# An antibody Fv against bacterial single-stranded DNA-binding protein

The starting design was an antibody Fv modelled against a bacterial single-stranded DNA-binding protein. Every structure and every effect on binding described here was calculated, and none was measured.

Target sequence: MNNVVLKGRLTKDVELRYTQASEPKAYCMFGLAVNRMKQGECDFINCKAWGKTAEFIGQYFKKGQEILLQGRIEVSTQDTDGVKKTFTNVVAERVEFCGSKGDNQASNTDGSAGFTPTNFDEDDDLPF

Starting design: VH: EVQLVESGGGLIQPGGSLRLSCAASGLTPGVYLMSWVRQAPGKGLEWVSVIASNGQIFYADSVKGRFTISRDNSKNTLYLQMNSLRAEDTAVYYCARAVLFTISWGQGTLVTVSS VL: DIQMTQSPSSLSASVGDRVTITCQASQDISRDLNWYQQKPGKAPKLLIYDATKLETGVPSRFSGSGSGTDFTFTISSLQPEDIATYYCQQDYTASWTFGQGTRLEIK

Computed backbone of the complex, before any changes:
């Protein structure tokens, strides 16, 4: 079984792309900032999506928006001149808006409630 | 509510040209995909061309080099320029718009290519 | 290209019957499969998207199931107004492909 559930915020705008194959498949790659228990600390998780899921993410999610996804871990290895590098990505399979209608529609990068990190600025690589 | 209205179909001789239009109204804000799909009389549905959500353009092999898809965002109108028409291009041509998982279809416009 | 093989090509059933139509993709398309109803002289009408989800305003007697390569469309209790041709369609790629259609008639 390979199943991952993440709730986090996009670290930058999503760039939707299509493969150059004869049947162009939509894809996107994006990063999620997932808060840890300690205020001001986040995990940054590499994600990707394919097909209709990629189009959905690319159409409706921007930097700083919160996303709930279910997916699987994918590990790939590249061999360049005998040097192997391993990359770990979460492949999003299901994606949902988080929170109420007002939260998603009115959301800017201005998360202000008491759970908003207080010591972050743009130089600390937090998405806002 | 999204409404799509195709126009520009008609009877044309082989080798001729036509331009189809698809006027869209009731659009919701957002990034979307626009496609042309055709259906020959008594046959199934066949994808023709698309402007994908990121603006990239793709064509079915059967129409590459003869058809050109374009969009005028100021008029919310999708176009299909069809050149060097052949008898096998005879079909009802539908315009379709995809946003999220919603796909809206126009009523279709008939193109008949015969001598 | 991704081929969509739909079965059966035609079908007769009585009002109240359970109707099942299948669609097989030539490769894994995840859940990126839609089902359409088309009546003569009309545009296709979206019934099911993302393999299993009902479009707004579609009666609950329509359902879809499956993922990957094998998909099923079901009408739980056939009604007279369900006479139509039904199509599956993949939107995993920007170059959509459709099943050949299933013509449904009432006995």
């Amino acid at each position: 079984m390979n199943n991952v559930v993440l709730k986090g915020r996009l670290t930058k705008d999503v760039e939707l792309r299509y493969t150059q194959a004869s049947e162009p498949k939509a894809y996107c790659m994006f990063g999620l900032a997932v808060n840890r228990m300690k205020q001001g600390e986040c995990d940054f998780i590499n994600c990707k999506a394919w097909g209709k899921t990629a189009e959905f993410i690319g159409q409706y999610f921007k930097k700083g928006q919160e996303i709930l996804l279910q997916g699987r871990i994918e590990v790939s290895t590249q061999d360049t001149d005998g040097v192997k590098k391993t990359f770990t990505n979460v492949v999003a399979e299901r994606v949902e808006f988080c929170g109420s209608k007002g939260d998603n529609q009115a959301s800017n990068t201005d998360g202000s409630a008491g759970f908003t990190p207080t010591n972050f600025d743009e130089d600390d690589d937090l998405p806002f | 509510e999204v409404q799509l209205v195709e126009s520009g179909g008609g009877l044309i001789q082989p080798g001729g040209s036509l331009r189809l239009s698809c006027a869209a109204s009731g659009l919701t804000p957002g990034v979307y995909l626009m496609s042309w799909v055709r259906q020959a009389p008594g046959k199934g549905l066949e994808w023709v061309s698309v402007i994908a959500s990121n603006g990239q353009i793709f064509y079915a092999d059967s129409v590459k080099g003869r058809f050109t898809i374009s969009r005028d965002n100021s008029k919310n109108t999708l176009y299909l320029q069809m050149n060097s028409l052949r008898a096998e291009d005879t079909a009802v041509y539908y315009c379709a718009r995809a946003v999220l998982f919603t796909i809206s279809w126009g009523q279709g416009t008939l193109v008949t290519v015969s001598s | 290209d991704i081929q969509m093989t739909q079965s059966p090509s035609s079908l007769s059933a009585s009002v109240g019957d359970r109707v099942t139509i299948t669609c097989q993709a030539s490769q894994d398309i995840s859940r990126d499969l839609n089902w359409y109803q088309q009546k003569p002289g009309k545009a296709p009408k979206l019934l099911i998207y993302d393999a299993t989800k009902l479009e707004t305003g579609v009666p609950s007697r329509f359902s879809g199931s499956g993922s990957g390569t094998d998909f099923t469309f079901t009408i739980s209790s056939l009604q007279p107004e369900d006479i139509a041709t039904y199509y599956c369609q993949q939107d995993y790629t920007a170059s959509w492909t459709f099943g050949q259609g299933t013509r449904l008639e009432i006995k």

Residues are numbered sequentially along each chain, without an antibody numbering scheme. Binder residues are labelled VH or VL.

The Fv sat across a target loop running from Leu16 to Lys25 and a helical stretch from Lys52 to Tyr60. On the loop, VH Ala52, Asn54, Gln56 and Phe58 gathered around target Tyr18. VH Phe58 also reached target Pro24, whose backbone was hydrogen-bonded to that of VL Ala94. On the helical side, VH Val31 rested against target Gln59, and VH Leu100 against target Phe56 and Tyr60. Target Lys52 lay against VH Phe101 and formed a salt bridge with VL Asp91. Like charges sat close together where VL Asp1 approached target Glu23 and where VL Arg31 approached target Arg94.

Each variant was compared with the baseline, meaning the best design up to that point.

## VL and the target loop

Changing VL Gln27 to Lys, in CDR-L1, was predicted to improve binding. The glutamine had only grazed target Glu23, whereas the lysine formed a salt bridge with it, and the pose shifted. A positive charge plausibly suited an acidic residue that also had VL Asp1 nearby. The substitution entered the baseline.

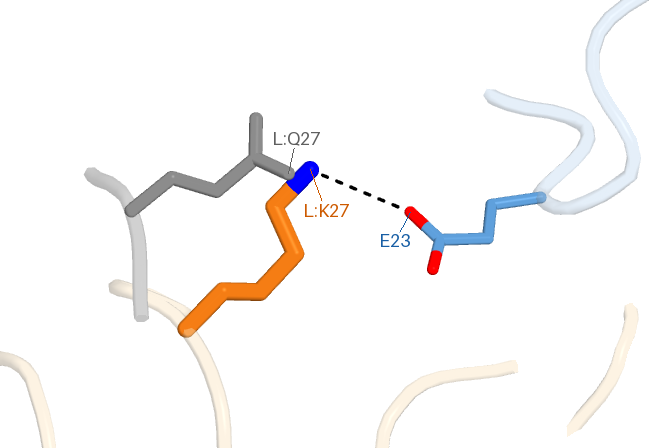
VL Gln27 to Lys beside target Glu23, with the old side chain in gray, the new one in orange and the target residue in blue. Dashes in these pictures mark polar contacts in a single prediction; a bond that most other predictions lack is treated as absent in the text.

VL Ser95 to Leu, in CDR-L3, left predicted binding about the same. The pose moved, but both side chains lay against target Pro24, so the larger, more hydrophobic one found no new partner. Serine was retained.

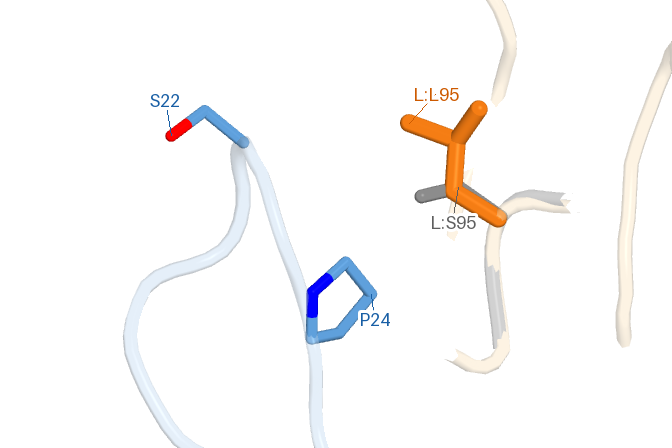
VL Ser95 to Leu near target Ser22 and Pro24, with the old binder superimposed on the new pose.

The calculation neither favored nor disfavored VL Tyr92 to Leu, also in CDR-L3. Tyrosine had both rested against target Lys25 and hydrogen-bonded to it. Leucine kept only the packing, while in the shifted pose VL Lys27 settled against target Glu23. The loss and the gain may have offset each other, and the baseline kept its tyrosine.

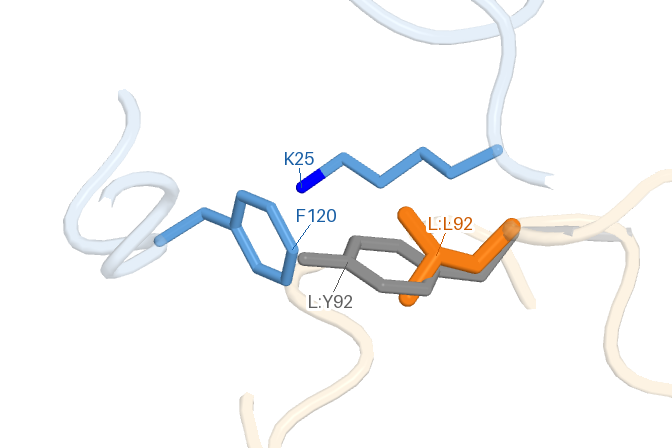
VL Tyr92 to Leu with target Lys25 and Phe120, the old binder overlaid on the new pose.

## Aromatic residues of CDR-H3 and CDR-H2

The variant carrying VH Phe101 to Tyr, in CDR-H3, was predicted to bind better. Either ring lay against target Lys52, whose long aliphatic stem makes a good partner for an aromatic face. No hydrogen bond appeared for the added hydroxyl, and as the pose shifted VH Asn54 lost its packing against target Tyr18. The contacts therefore did not explain the gain. VH Tyr101 was carried forward alongside VL Lys27.

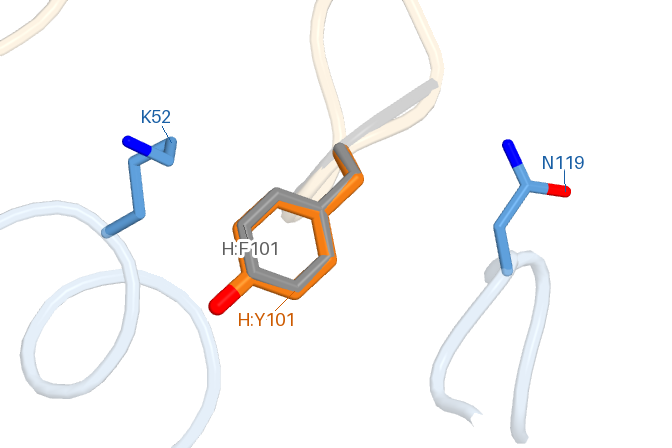
VH Phe101 to Tyr with target Lys52 and Asn119, the old binder placed on the new pose.

VH Phe58 to Leu, in CDR-H2, was predicted to impair binding severely. In the baseline, the phenyl ring had spanned target Tyr18, Ala21 and Pro24. The variant could not be placed reliably on the target, so its contacts could not be read. A broad, flat ring probably supported this loop in a way that a smaller, branched side chain could not. Phenylalanine stayed.

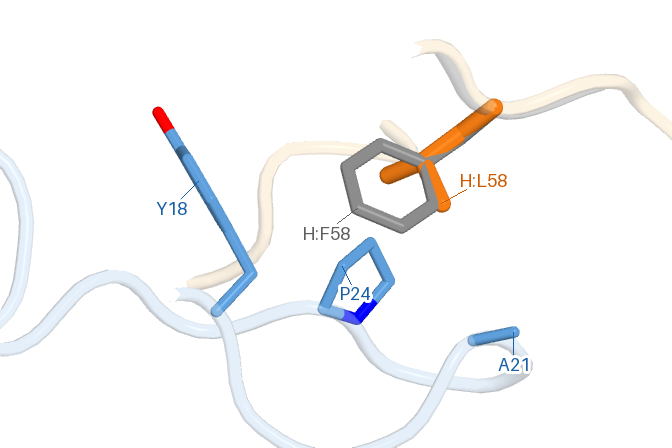
VH Phe58 to Leu with target Tyr18, Ala21 and Pro24, the variant superimposed on the earlier design's pose.

## CDR-H1 and CDR-L3 at the helical surface

The calculation favored VH Pro29 to Gly, in CDR-H1. Proline had made no consistent contact with the target, whereas glycine formed a backbone hydrogen bond to target Gln59. In the new pose, VH Val31 packed against target Leu16 and Gln59, and VH Leu33 against target Tyr18. In exchange, packing was lost between VH Asn54 and target Leu16, and between VH Leu100 and target Lys52 and Phe120.

Proline restricts the backbone and has no amide hydrogen, while glycine allows many conformations. That freedom may have let CDR-H1 settle more closely onto the target. VH Gly29 joined the baseline.

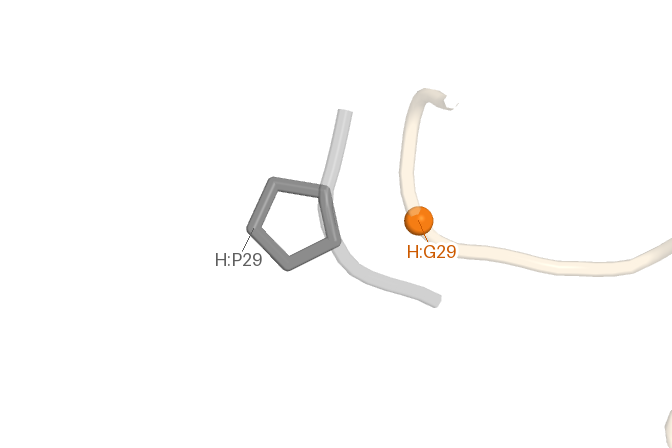
VH Pro29 to Gly, with the old binder overlaid on the new pose and no target residue near enough to be drawn.

With VL Asp91 changed to Tyr, in CDR-L3, the Fv was predicted to bind worse. Aspartate had held target Lys52 through a salt bridge and a backbone hydrogen bond, and tyrosine merely leaned against it. The shifted pose added packing between VH Val31 and target Glu55, which apparently did not make up for the lost polar interactions. The variant was set aside.

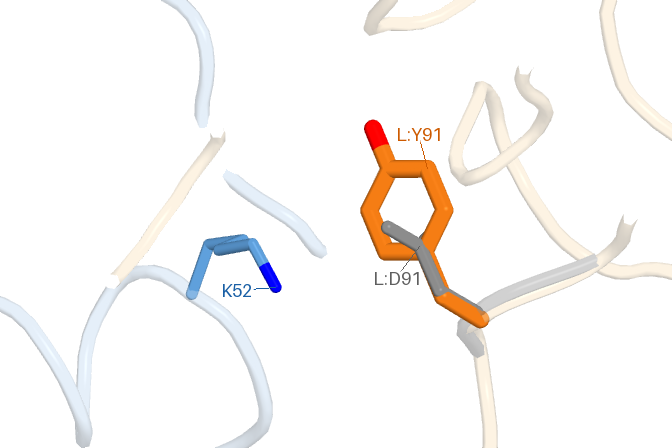
VL Asp91 to Tyr beside target Lys52, with the old binder superimposed on the new pose.

VH Gly30 to Thr, in CDR-H1, made little difference to predicted binding. Glycine had only brushed target Gln59, while threonine made a backbone hydrogen bond to it, and the altered pose brought VL Ala94 against target Pro24. These additions brought no clear computed benefit, so glycine remained.

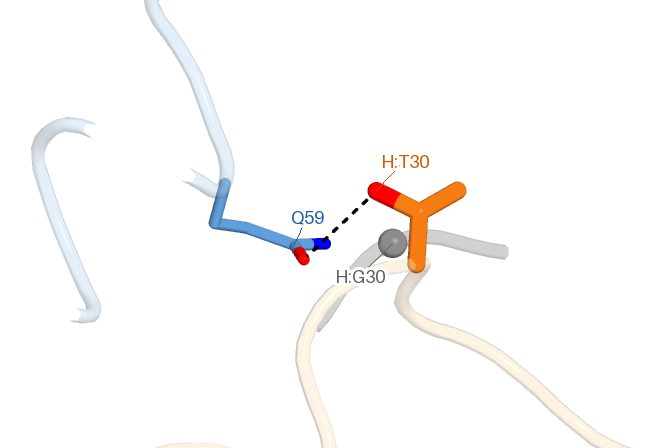
VH Gly30 to Thr beside target Gln59, the old binder placed on the new pose.

## CDR-H2 between target Tyr18 and Pro24

VH Phe58 to Ile was disfavored by the calculation. In a shifted pose, isoleucine still touched target Pro24 but lacked the ring's contact with target Tyr18. Together with the leucine variant, this suggested that hydrophobicity alone was insufficient here, and that the reach and shape of the ring mattered. The baseline was unchanged.

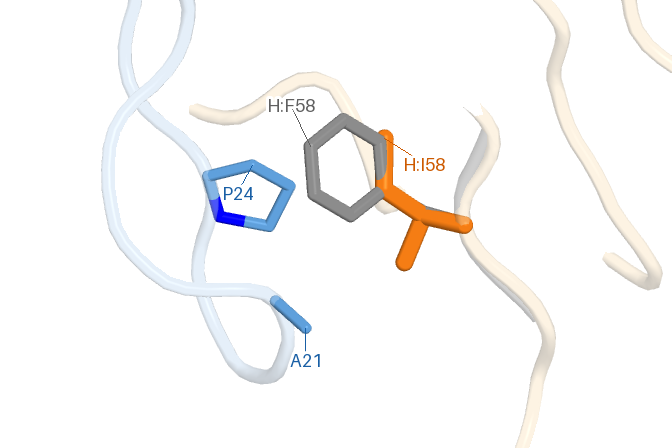
VH Phe58 to Ile with target Ala21 and Pro24, the old binder overlaid on the new pose.

## Side chains in CDR-H1 and CDR-L1

The variant with VH Gly30 to Asp was predicted to bind about as well as the baseline. Like threonine, aspartate made a backbone hydrogen bond to target Gln59. As the pose adjusted, VL Ala94 met target Pro24 and VL Ser95 hydrogen-bonded to the backbone of target Ser22. The position seemed to tolerate both a neutral polar side chain and an acidic one without profiting from either, and glycine was kept.

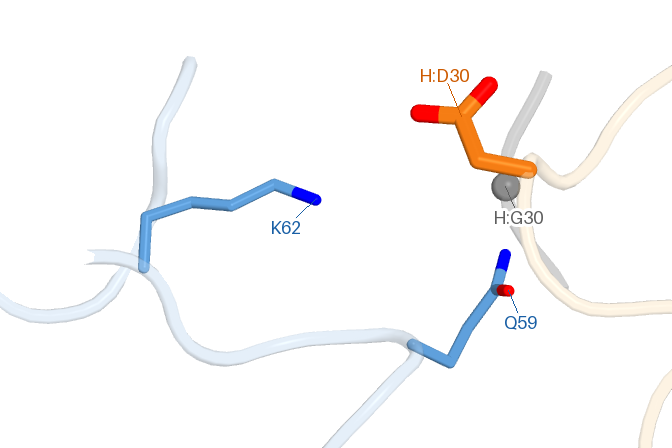
VH Gly30 to Asp near target Gln59 and Lys62, with the old binder superimposed on the new pose.

Predicted binding was essentially unchanged by VL Arg31 to Lys, in CDR-L1. Although the arginine had been near target Arg94 in the starting design, neither it nor the lysine made a lasting target contact in this comparison. The pose shifted, and the same VL Ala94 and Ser95 contacts appeared, suggesting that they were not specific to any one substitution. Arginine stayed.

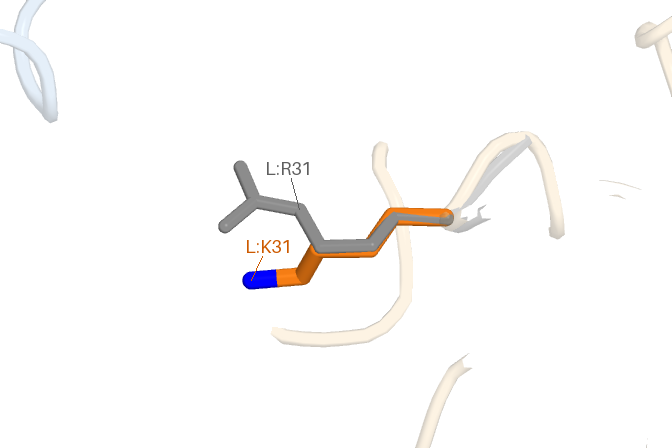
VL Arg31 to Lys, with the old binder placed on the new pose and no target residue close enough to show.

VH Val31 to Tyr, in CDR-H1, was predicted neither to improve nor to impair binding. Tyrosine preserved valine's packing against target Leu16 and Gly58 and its backbone hydrogen bond to target Gln59. It gave up packing against Gln59 and gained a hydrogen bond to the backbone of target Val14, perhaps an even trade. The VL Ala94 and Ser95 contacts again accompanied a shift in pose. The substitution was not carried forward.

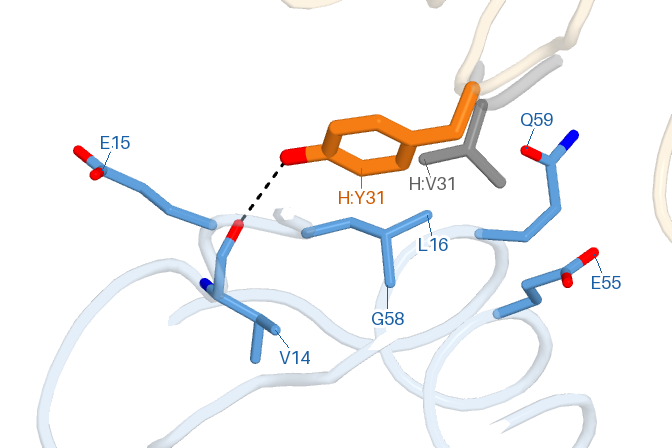
VH Val31 to Tyr among target Val14, Glu15, Leu16, Glu55, Gly58 and Gln59.

## Polar contacts along the target loop

The calculation was indifferent to VH Asn54 to Gly, in CDR-H2. Asparagine had hydrogen-bonded to the backbone of target Leu16, and glycine had no stable contact. That bond may have contributed little, or been offset by the one that formed between VL Ser95 and the backbone of target Ser22 as the pose moved. The baseline retained asparagine.

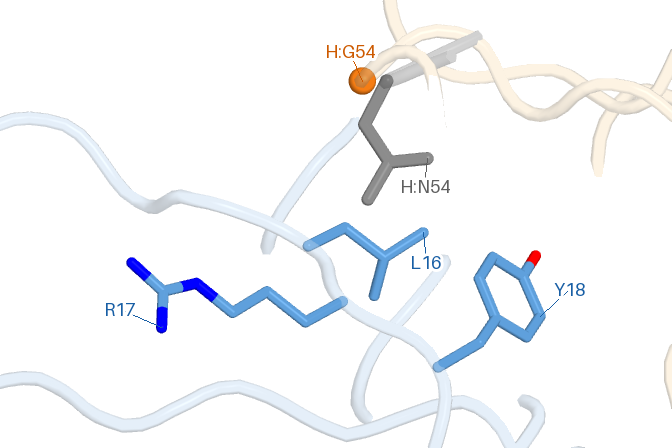
VH Asn54 to Gly beside target Leu16, Arg17 and Tyr18.

Changing VL Lys27 to Gln, which restored the starting residue, left predicted binding about level. The pose shifted, and the salt bridge with target Glu23 gave way to a glancing contact. Lysine had been favored earlier, so its advantage may have faded once the VH substitutions were present, though the contacts did not show why. Lysine remained in the baseline.

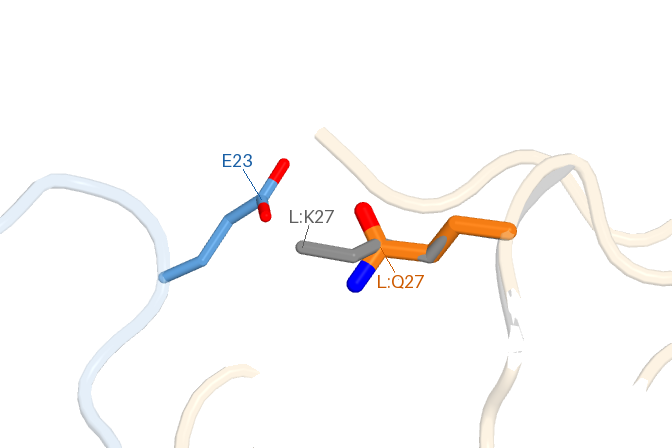
VL Lys27 to Gln beside target Glu23, the old binder overlaid on the new pose.

## The interface as a whole

The best design combined VL Gln27 to Lys, VH Phe101 to Tyr and VH Pro29 to Gly. It was predicted to bind far better than the starting design, and its interface was modelled with confidence.

Final design: VH: EVQLVESGGGLIQPGGSLRLSCAASGLTGGVYLMSWVRQAPGKGLEWVSVIASNGQIFYADSVKGRFTISRDNSKNTLYLQMNSLRAEDTAVYYCARAVLYTISWGQGTLVTVSS VL: DIQMTQSPSSLSASVGDRVTITCQASKDISRDLNWYQQKPGKAPKLLIYDATKLETGVPSRFSGSGSGTDFTFTISSLQPEDIATYYCQQDYTASWTFGQGTRLEIK

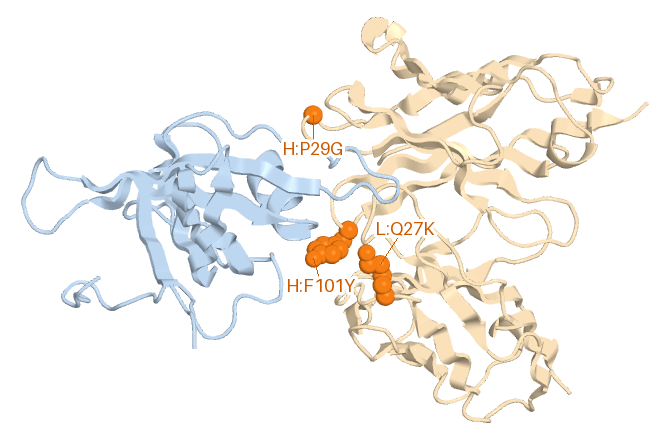
The final complex, with the target in pale blue, the binder in pale orange and the side chains that differ from the start as orange spheres.

On the target loop, the predictions favored an aromatic ring at VH 58 bridging target Tyr18 and Pro24, with VH Leu33, Ala52 and Gln56 and VL Ala94 also surrounding Tyr18. Lysine at VL 27, opposite target Glu23, was favored at first but appeared dispensable later.

On the helical surface, they favored an acidic residue at VL 91 paired with target Lys52, tyrosine over phenylalanine at VH 101 beside that same lysine, and flexible glycine over proline at VH 29 near target Gln59. VH Leu100 supplied hydrophobic contact with target Phe56 and Tyr60, although it was never varied.

The changes to avoid, according to the calculation, were leucine or isoleucine at VH 58 and trading the charge at VL 91 for tyrosine. The substitutions tried at VH 30, 31 and 54 and at VL 31, 92 and 95 were tolerated but brought no predicted gain, even when they added contacts.